The target was carbamate kinase from Lactobacillales.

Target sequence: MAKVVVALGGNAILSKDASAEAQRKAVGSTVEQLVNFIENGDQLIITHGNGPQVGNLLLQQIAVDTPANPAMPLDTCGAMTQGSIGYWFQNAMKEELTKRGINKDVMTVITQTIVDADDPAFANPSKPIGPFYDEVQVADIKAEHPDWNLMEDAGRGYRRVVPSPKPVEINEYSAIKTVVDAGIVPIVSGGGGIPVVRQDGKLVGQEAVIDKDFSAAKLLSWLMLTS

Starting binder sequence: MDKDDPDRVIFIDGDDDDPGTVYATVYEGDEIKRFRFSKNDDDNTPVLYISDDDDDDDEAVEEDEEDSKFDQPVALLLKEAYENMQ

The predicted pose of the binder on its target:
Amino acid sequence: MAKVVVALGGNAILSKDASAEAQRKAVGSTVEQLVNFIENGDQLIITHGNGPQVGNLLLQQIAVDTPANPAMPLDTCGAMTQGSIGYWFQNAMKEELTKRGINKDVMTVITQTIVDADDPAFANPSKPIGPFYDEVQVADIKAEHPDWNLMEDAGRGYRRVVPSPKPVEINEYSAIKTVVDAGIVPIVSGGGGIPVVRQDGKLVGQEAVIDKDFSAAKLLSWLMLTS
Amino acid sequence: MDKDDPDRVIFIDGDDDDPGTVYATVYEGDEIKRFRFSKNDDDNTPVLYISDDDDDDDEAVEEDEEDSKFDQPVALLLKEAYENMQ
Repeated sequence: MAKVVVALGGNAILSKDASAEAQRKAVGSTVEQLVNFIENGDQLIITHGNGPQVGNLLLQQIAVDTPANPAMPLDTCGAMTQGSIGYWFQNAMKEELTKRGINKDVMTVITQTIVDADDPAFANPSKPIGPFYDEVQVADIKAEHPDWNLMEDAGRGYRRVVPSPKPVEINEYSAIKTVVDAGIVPIVSGGGGIPVVRQDGKLVGQEAVIDKDFSAAKLLSWLMLTS
Repeated sequence: MDKDDPDRVIFIDGDDDDPGTVYATVYEGDEIKRFRFSKNDDDNTPVLYISDDDDDDDEAVEEDEEDSKFDQPVALLLKEAYENMQ
């Protein structure tokens, strides 16, 4: 039984219509194709990005930011997208598996990705999140959010960019391996995993988004080494 | 036999420079296969292109033709990603 890791870009489930309904529909159609791997005898592992979703969620946080209802930071919003996108996939996967008479469980694992505090990416933000802005909007955004970094994206307008450090370790690896070995279909490393650094015996969240492909490659290398 | 089947990583990504194009990159052992789904320049129909790590040139594959390089589960997943991005 071969292990198959599928890493889906967040833009594969978000298009022009950012509603939950549209994203759930896109997830549902993608799940129909993903279950084909399971029918073919593969042990499926699902990972995904979150760039569009986490950026949109951050804007929602900022829109109602008050002392009584403060905005959640990027690493927490990343965790929230693991929950929302993971839920969409988990819900649709179980429905499709049941429809095909396949008795497998699916579960989402909140996943932390350990990065180096000294990663040069922290000084060189390059990972786009959220919507596109035109030049008029950029001026307003810089006035309201002078700490944001904005980068032009191939003539399509500007997007906010955040650091994208390289994954060193998937913190929940041994739990994920246990889930895989039990024959459960895991949804893991959502958004590349929640970026954390080791500091004074703690895992400390970072204002960053990890590349889903680098995270998926790290996960597979560990799964192959322990097979 | 399951123990003879290689593990795979399949990356599904959009093209930063061309929003009408999606890629699947498949790592299988030491081999890399690349799939591209994009509109044909001549008639705007979606076309699947395939290449391997030993081949510099993409080969166009029409949806309804058999090709020995065709990986149907990957191609179907990539086609669905393309349709969702439209």

All structures and outcomes described here were computed rather than measured, and may not reflect real binding.

## Variant 1

The starting binder, the initial working design, received p.Asp13Gly and p.Asp16Leu. Asp13, in its first strand, had formed a salt bridge with target Lys212 while lying near the like-charged target Asp213. Binder Asp16, in a loop, had no stable contact.

After these mutations, the binder was predicted to bind far more loosely, and both were discarded. It adopted a different pose, with Gly13 grazing target Lys3, Val4 and Leu220, and Leu16 against target Met1, Lys3 and Met224. Either the lost polar side chain or the new hydrophobic one could have driven the shift.

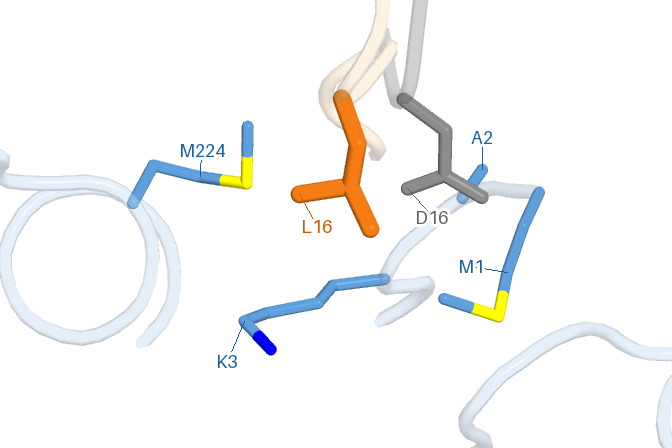
The p.Asp16Leu site near target Met1, Lys3 and Met224, with the old binder laid onto the new pose (old side chain gray, new orange, target blue). Dashes in these pictures mark polar contacts in a single prediction; some don't hold up in repeat predictions, and the text doesn't count them.

## Variant 2

Mutation p.Arg8Leu changed the binder's first strand. Arg8 had made backbone hydrogen bonds with target Lys3 and Val5, packed against target Val4 and formed a salt bridge with target Asp42.

Modelled binding held roughly steady, and the mutation was not kept. Leu8 lost the salt bridge but retained the rest, suggesting that the backbone pairing mattered more than the charge.

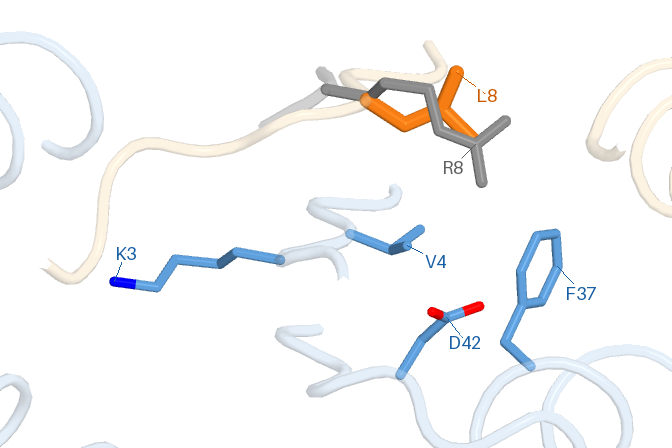
The p.Arg8Leu site with target Lys3, Val4, Phe37 and Asp42.

## Variant 3

This variant combined p.Phe11Tyr and p.Leu77Trp. Phe11, in the binder's first strand, had lain against target Ala7 and Asp213. Leu77, in its helix, had contacted target Gln33, Leu34 and Phe37.

Predicted affinity was sharply reduced, and the pair was dropped. No reliable pose emerged. The added hydroxyl or the bulky indole may have crowded the interface, but their effects could not be separated.

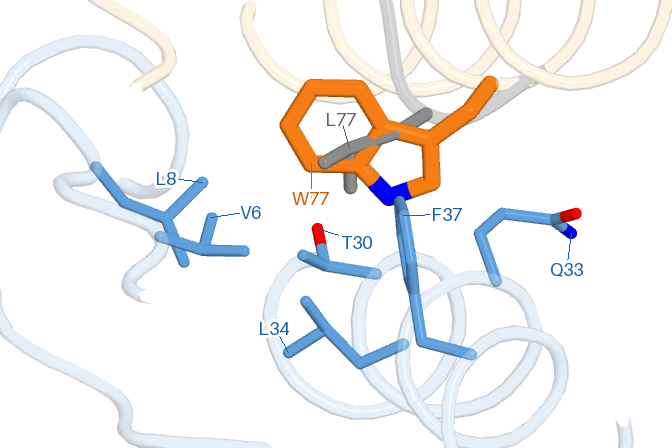
The p.Leu77Trp site, laid onto the earlier pose, with target Gln33, Leu34 and Phe37.

## Variant 4

The binder's helix received p.Leu77Ile and p.Glu80Arg. Leu77 had touched target Gln33, Leu34 and Phe37, while Glu80 had packed against target Ser29 and Gln33 and hydrogen-bonded to the serine.

The pair probably made little difference to binding in the model, and was not retained. Ile77 lost target Leu34, and Arg80 touched only target Gln33. New contacts elsewhere, including a salt bridge from binder Asp17 to target Arg156, may have offset these losses.

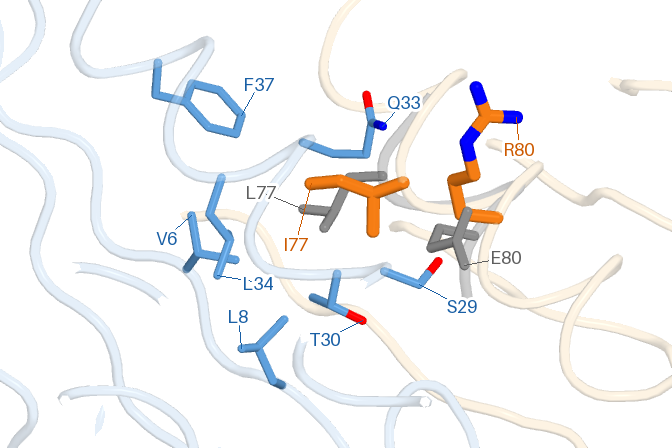
The p.Leu77Ile and p.Glu80Arg sites with target Ser29, Gln33, Leu34 and Phe37.

## Variant 5

Mutation p.Pro73Lys replaced a proline in the binder's helix that had rested on target Phe37.

Its computed effect on binding was neutral, leaving the working design unchanged. The longer Lys73 reached target Asn36 and Asn40 as well as Phe37, and binder Phe70 gained contacts with target Val4 and Phe37. However, binder Arg8 lost its salt bridge and binder Val74 left target Phe37, so gains and losses may have cancelled.

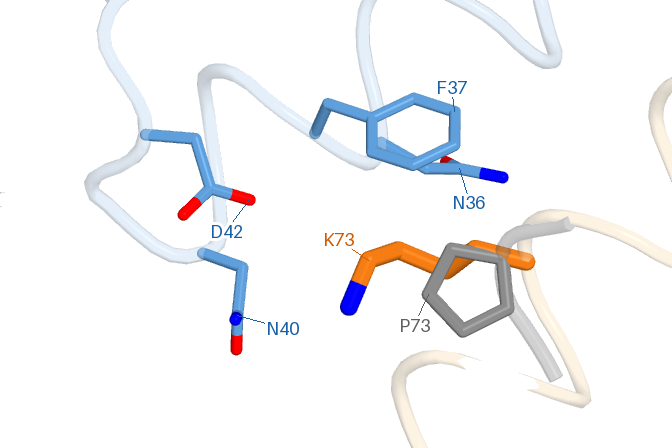
The p.Pro73Lys site with target Asn36, Phe37 and Asn40.

## Variant 6

The binder's first strand received p.Arg8His and p.Asp13Gln. Arg8 had paired with the target backbone and formed a salt bridge with target Asp42, and Asp13 had formed one with target Lys212.

After these mutations, the binder was expected to bind much more weakly, and neither was kept. The complex could not be modelled with confidence. Since p.Arg8Leu had been tolerated, losing the Asp42 salt bridge alone seemed an unlikely explanation, but either new side chain could have been responsible.

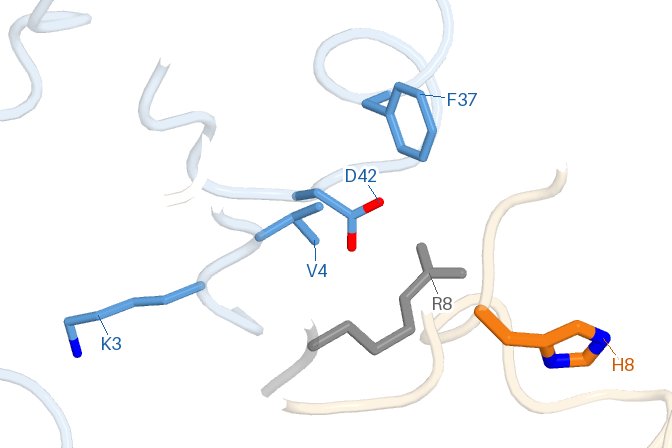
The p.Arg8His site, laid onto the earlier pose, with target Lys3, Val4 and Asp42.

## Variant 7

Mutations p.Asp16Asn and p.Leu77Arg were combined. The binder's loop residue Asp16 had no persistent contact, whereas its helical Leu77 had packed against target Gln33, Leu34 and Phe37.

Binding dropped steeply according to the model, and the pair was rejected. No dependable pose was found. Placing a charge against a largely hydrophobic patch was a plausible cause, although p.Leu77Arg was not tested alone.

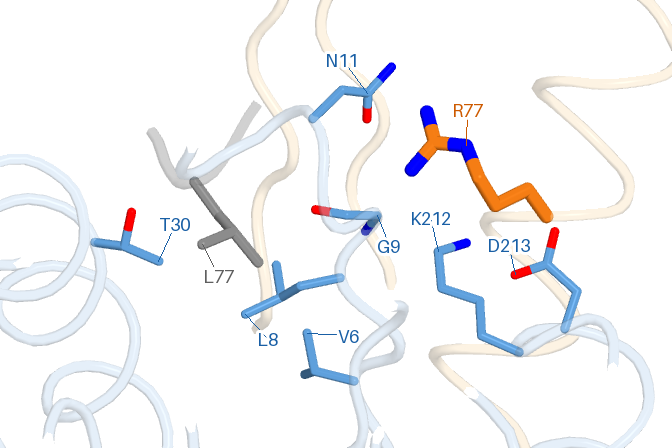
The p.Leu77Arg site, laid onto the earlier pose, with target Val6, Leu8 and Thr30.

## Variant 8

Mutation p.Val9Leu lengthened a side chain in the binder's first strand that had touched target Leu220.

Predicted affinity improved, and this variant became the working design. Leu9 exchanged that contact for target Val5, Ala216 and Ala217. Its extra carbon probably let it fit between the target's strand and helix, where the small alanines left hydrophobic space.

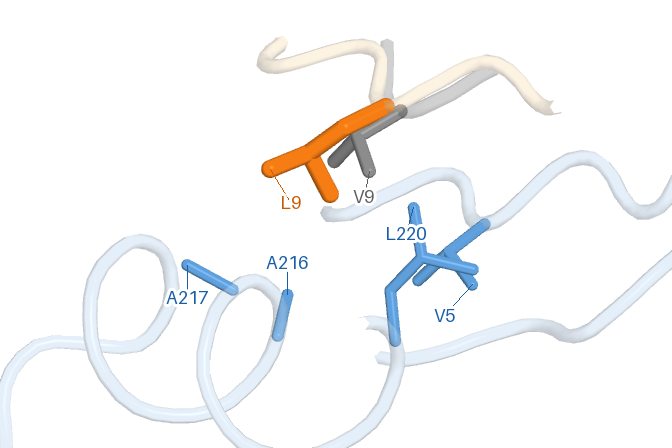
The p.Val9Leu site with target Val5, Ala216, Ala217 and Leu220.

## Variant 9

This variant added p.Leu9Tyr and p.Glu80Leu. Binder Leu9 had nestled against target Val5, Ala216 and Ala217. Glu80, in the binder's helix, had contacted target Ser29 and Gln33, hydrogen-bonding to the former.

The pair probably impaired binding, by the model's estimate, and was set aside. Tyr9 touched target Val5 and Leu220 but neither alanine, while Leu80 kept the packing without the hydrogen bond. A poorly fitting ring, the lost polar contact, or both may have contributed.

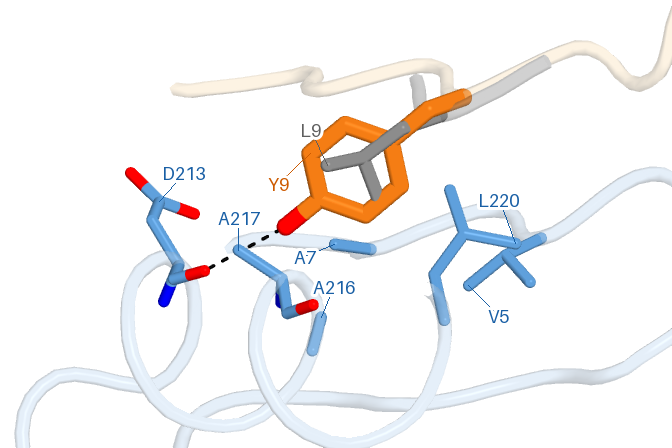
The p.Leu9Tyr site with target Val5, Ala216, Ala217 and Leu220.

## Variant 10

Mutation p.Phe11Arg replaced the ring in the binder's first strand that had packed against target Ala7 and Asp213.

Its predicted effect on binding was strongly unfavorable, and it was discarded. No credible pose remained. Although target Asp213 offered an opposite charge, the site apparently needed nonpolar packing, and the neighboring target Lys212 may also have repelled arginine.

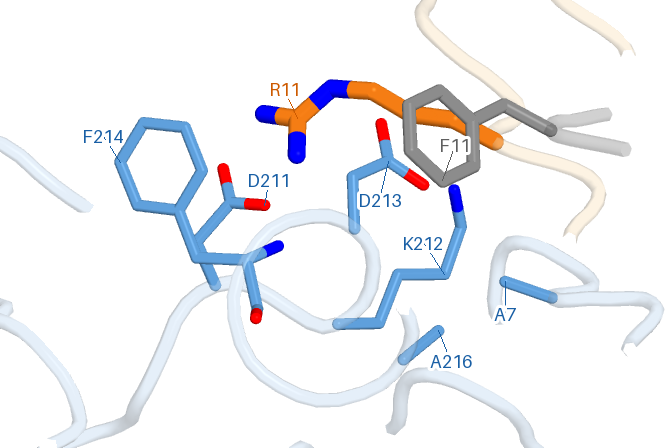
The p.Phe11Arg site, laid onto the earlier pose, with target Ala7, Lys212 and Asp213.

## Variant 11

Here p.Met1Ser accompanied p.Phe11Arg. The binder's N-terminal Met1 had no lasting contact, while its Phe11 had lain against target Ala7 and Asp213.

After both mutations, the binder was again predicted to bind far more loosely, and the working design stood. The pose was uncertain, as with p.Phe11Arg alone, so the arginine was sufficient to account for the result.

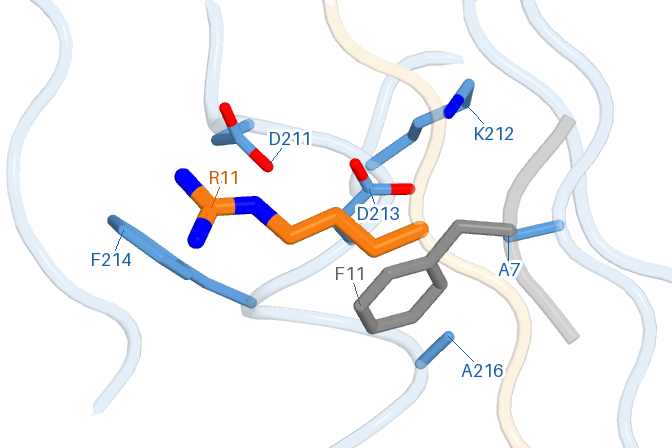
The p.Phe11Arg site in the double mutant, laid onto the earlier pose, with target Ala7, Lys212 and Asp213.

## Variant 12

The binder's helix received p.Pro73Arg and p.Glu80Gln. Pro73 had touched target Phe37, and Glu80 had packed against target Ser29 and Gln33, with a hydrogen bond to the serine.

Modelled binding rose, and both mutations joined p.Val9Leu in the working design. Arg73 spanned target Asn36, Phe37 and Asn40, and Gln80 kept the packing without the hydrogen bond. On target Phe37, binder Phe70 replaced Val74, while binder Arg8 lost target Val4 and Asp42. Lys73 had made similar contacts without a predicted benefit, so the contacts did not explain the gain, and neither mutation could be credited alone.

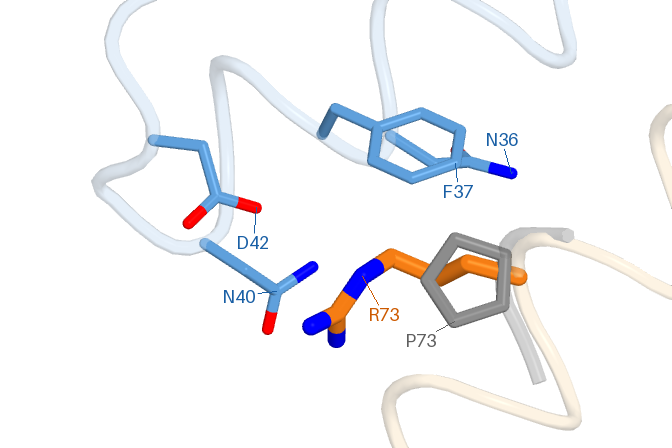
The p.Pro73Arg site with target Asn36, Phe37 and Asn40.

## Variant 13

Mutations p.Ile12Val and p.Asp13Asn altered the binder's first strand. Ile12 had made backbone hydrogen bonds with target Ala7 and Gly9 and touched target Leu8. Asp13 had sat beside target Lys212 and Asp213.

Predicted affinity was essentially unchanged, and the pair was not adopted. Val12 preserved the isoleucine's contacts and added a backbone hydrogen bond to target Lys212. Asn13 hydrogen-bonded to both charged residues, perhaps offsetting the lost salt bridge by relieving repulsion from target Asp213.

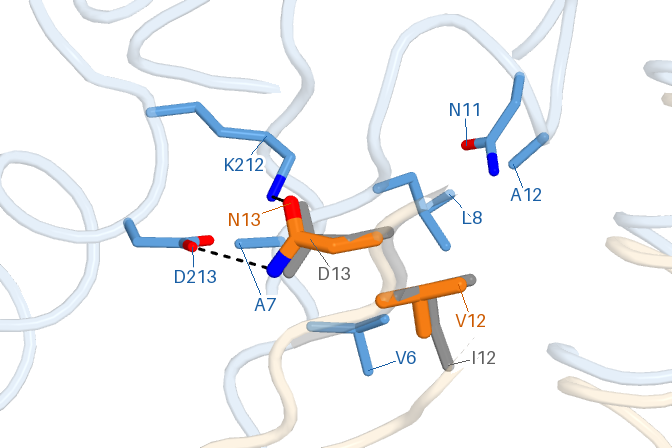
The p.Ile12Val and p.Asp13Asn sites with target Ala7, Leu8, Lys212 and Asp213.

## Variant 14

This variant paired p.Arg8Lys with p.Asp13Asn. Binder Arg8 by then made only its backbone hydrogen bonds with target Lys3 and Val5, while binder Asp13 still formed a salt bridge with target Lys212.

The mutations probably left modelled binding about the same, and neither was carried forward. Lys8 maintained the strand pairing, and Asn13 again hydrogen-bonded to target Lys212 and Asp213. A short, neutral polar group thus appeared adequate at position 13.

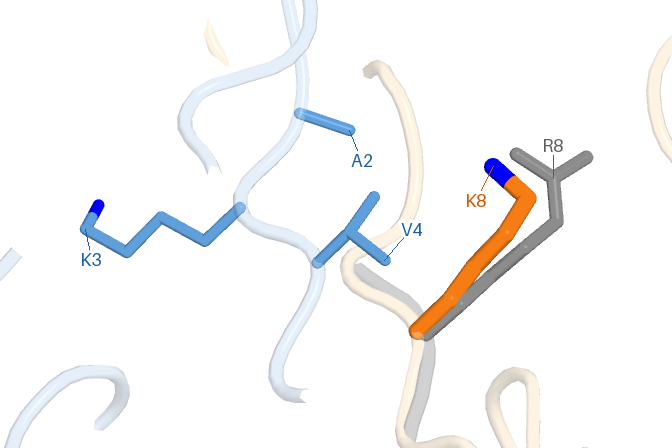
The p.Arg8Lys site with target Ala2, Lys3 and Val4.

## Variant 15

Mutations p.Leu9Phe and p.Asp15Gly were introduced together. Leu9, in the binder's first strand, had contacted target Val5, Ala216 and Ala217. Its loop residue Asp15 had no stable partner.

The computed effect on binding was unfavorable, and both were dropped. Gly15 likewise made no stable contact, while Phe9 left the alanines and lay against target Val5, Leu220 and Met224. The resemblance to Tyr9 suggested that rings fitted this space poorly, although greater loop flexibility could also have contributed.

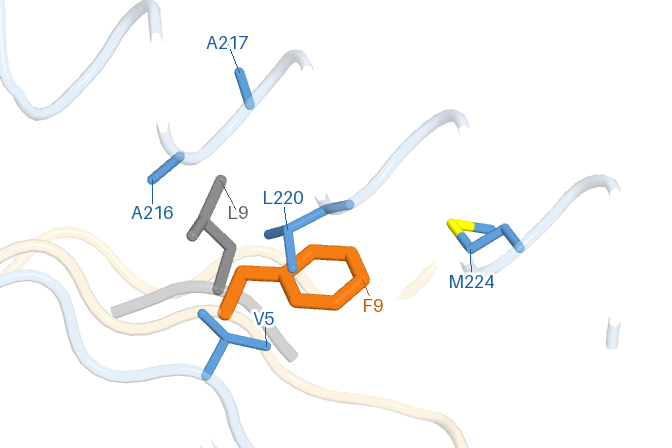
The p.Leu9Phe site with target Val5, Ala216, Ala217, Leu220 and Met224.

## Variant 16

Mutation p.Arg8Lys was tested alone, at the binder position whose backbone had paired with target Lys3 and Val5.

After this mutation, the binder was expected to bind much as before, and arginine was retained. Lys8 made the same hydrogen bonds, consistent with a position that worked mainly through its backbone.

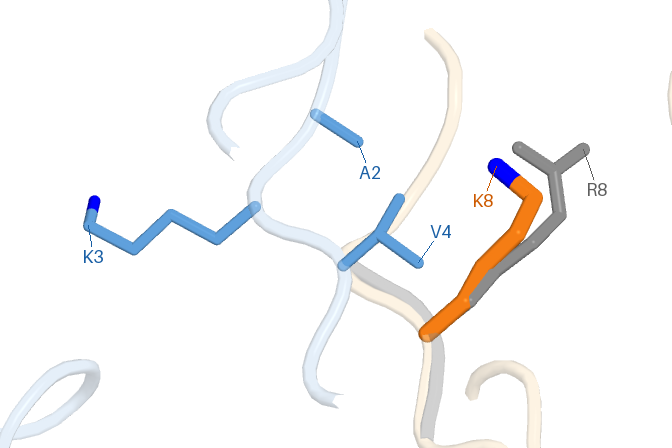
The single p.Arg8Lys mutation with target Ala2, Lys3 and Val4.

## Variant 17

Mutation p.Asp13Lys reversed the charge of the binder strand residue that had formed a salt bridge with target Lys212 next to target Asp213.

Binding fell sharply in the model, and the mutation was rejected. Lys13 made only marginal contact with either residue. Its length and repulsion from target Lys212 probably outweighed any attraction to target Asp213.

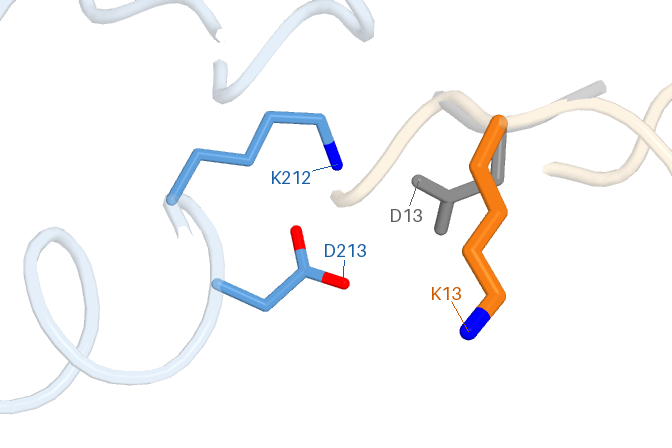
The p.Asp13Lys site with target Lys212 and Asp213.

## Final design and target preferences

The best design was variant 12, carrying p.Val9Leu, p.Pro73Arg and p.Glu80Gln. Its interface was modelled with confidence, and it was predicted to bind better than the starting binder.

Final binder sequence: MDKDDPDRLIFIDGDDDDPGTVYATVYEGDEIKRFRFSKNDDDNTPVLYISDDDDDDDEAVEEDEEDSKFDQRVALLLKQAYENMQ

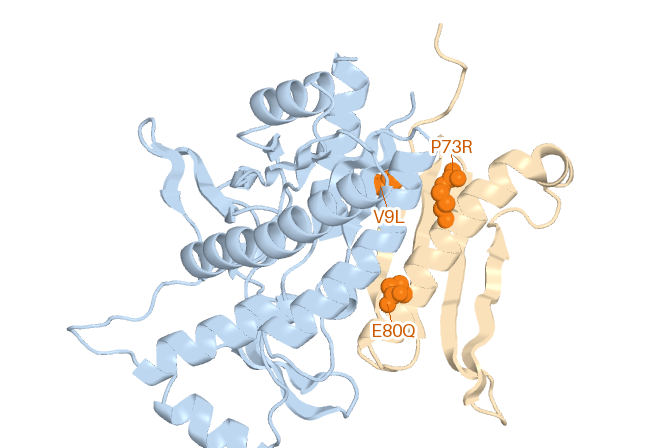
The final complex, with the target pale blue, the binder pale orange and side chains that differ from the start as orange spheres.

The predictions favored a binder strand whose positions 8, 10 and 12 paired through their backbones with the target segment from Lys3 to Gly9. Position 8 accepted arginine, lysine or leucine, while isoleucine at 10 and isoleucine or valine at 12 supplied hydrophobic packing. The preferred side chains were leucine at 9, against target Val5, Ala216 and Ala217, phenylalanine at 11, against target Ala7, and a short polar aspartate or asparagine at 13, beside target Lys212 and Asp213.

Along the binder's helix, the predictions favored Arg73 together with Gln80, and an aliphatic leucine or isoleucine at 77, facing the target helix around Gln33 and Phe37. Binder Asn84 added hydrogen bonds but was never varied.

The clearest changes to avoid were arginine at 11 and lysine at 13. Rings at 9, tyrosine at 11, glycine or glutamine at 13, histidine at 8, and tryptophan or arginine at 77 also accompanied weaker predicted binding, although each was tested only alongside another mutation.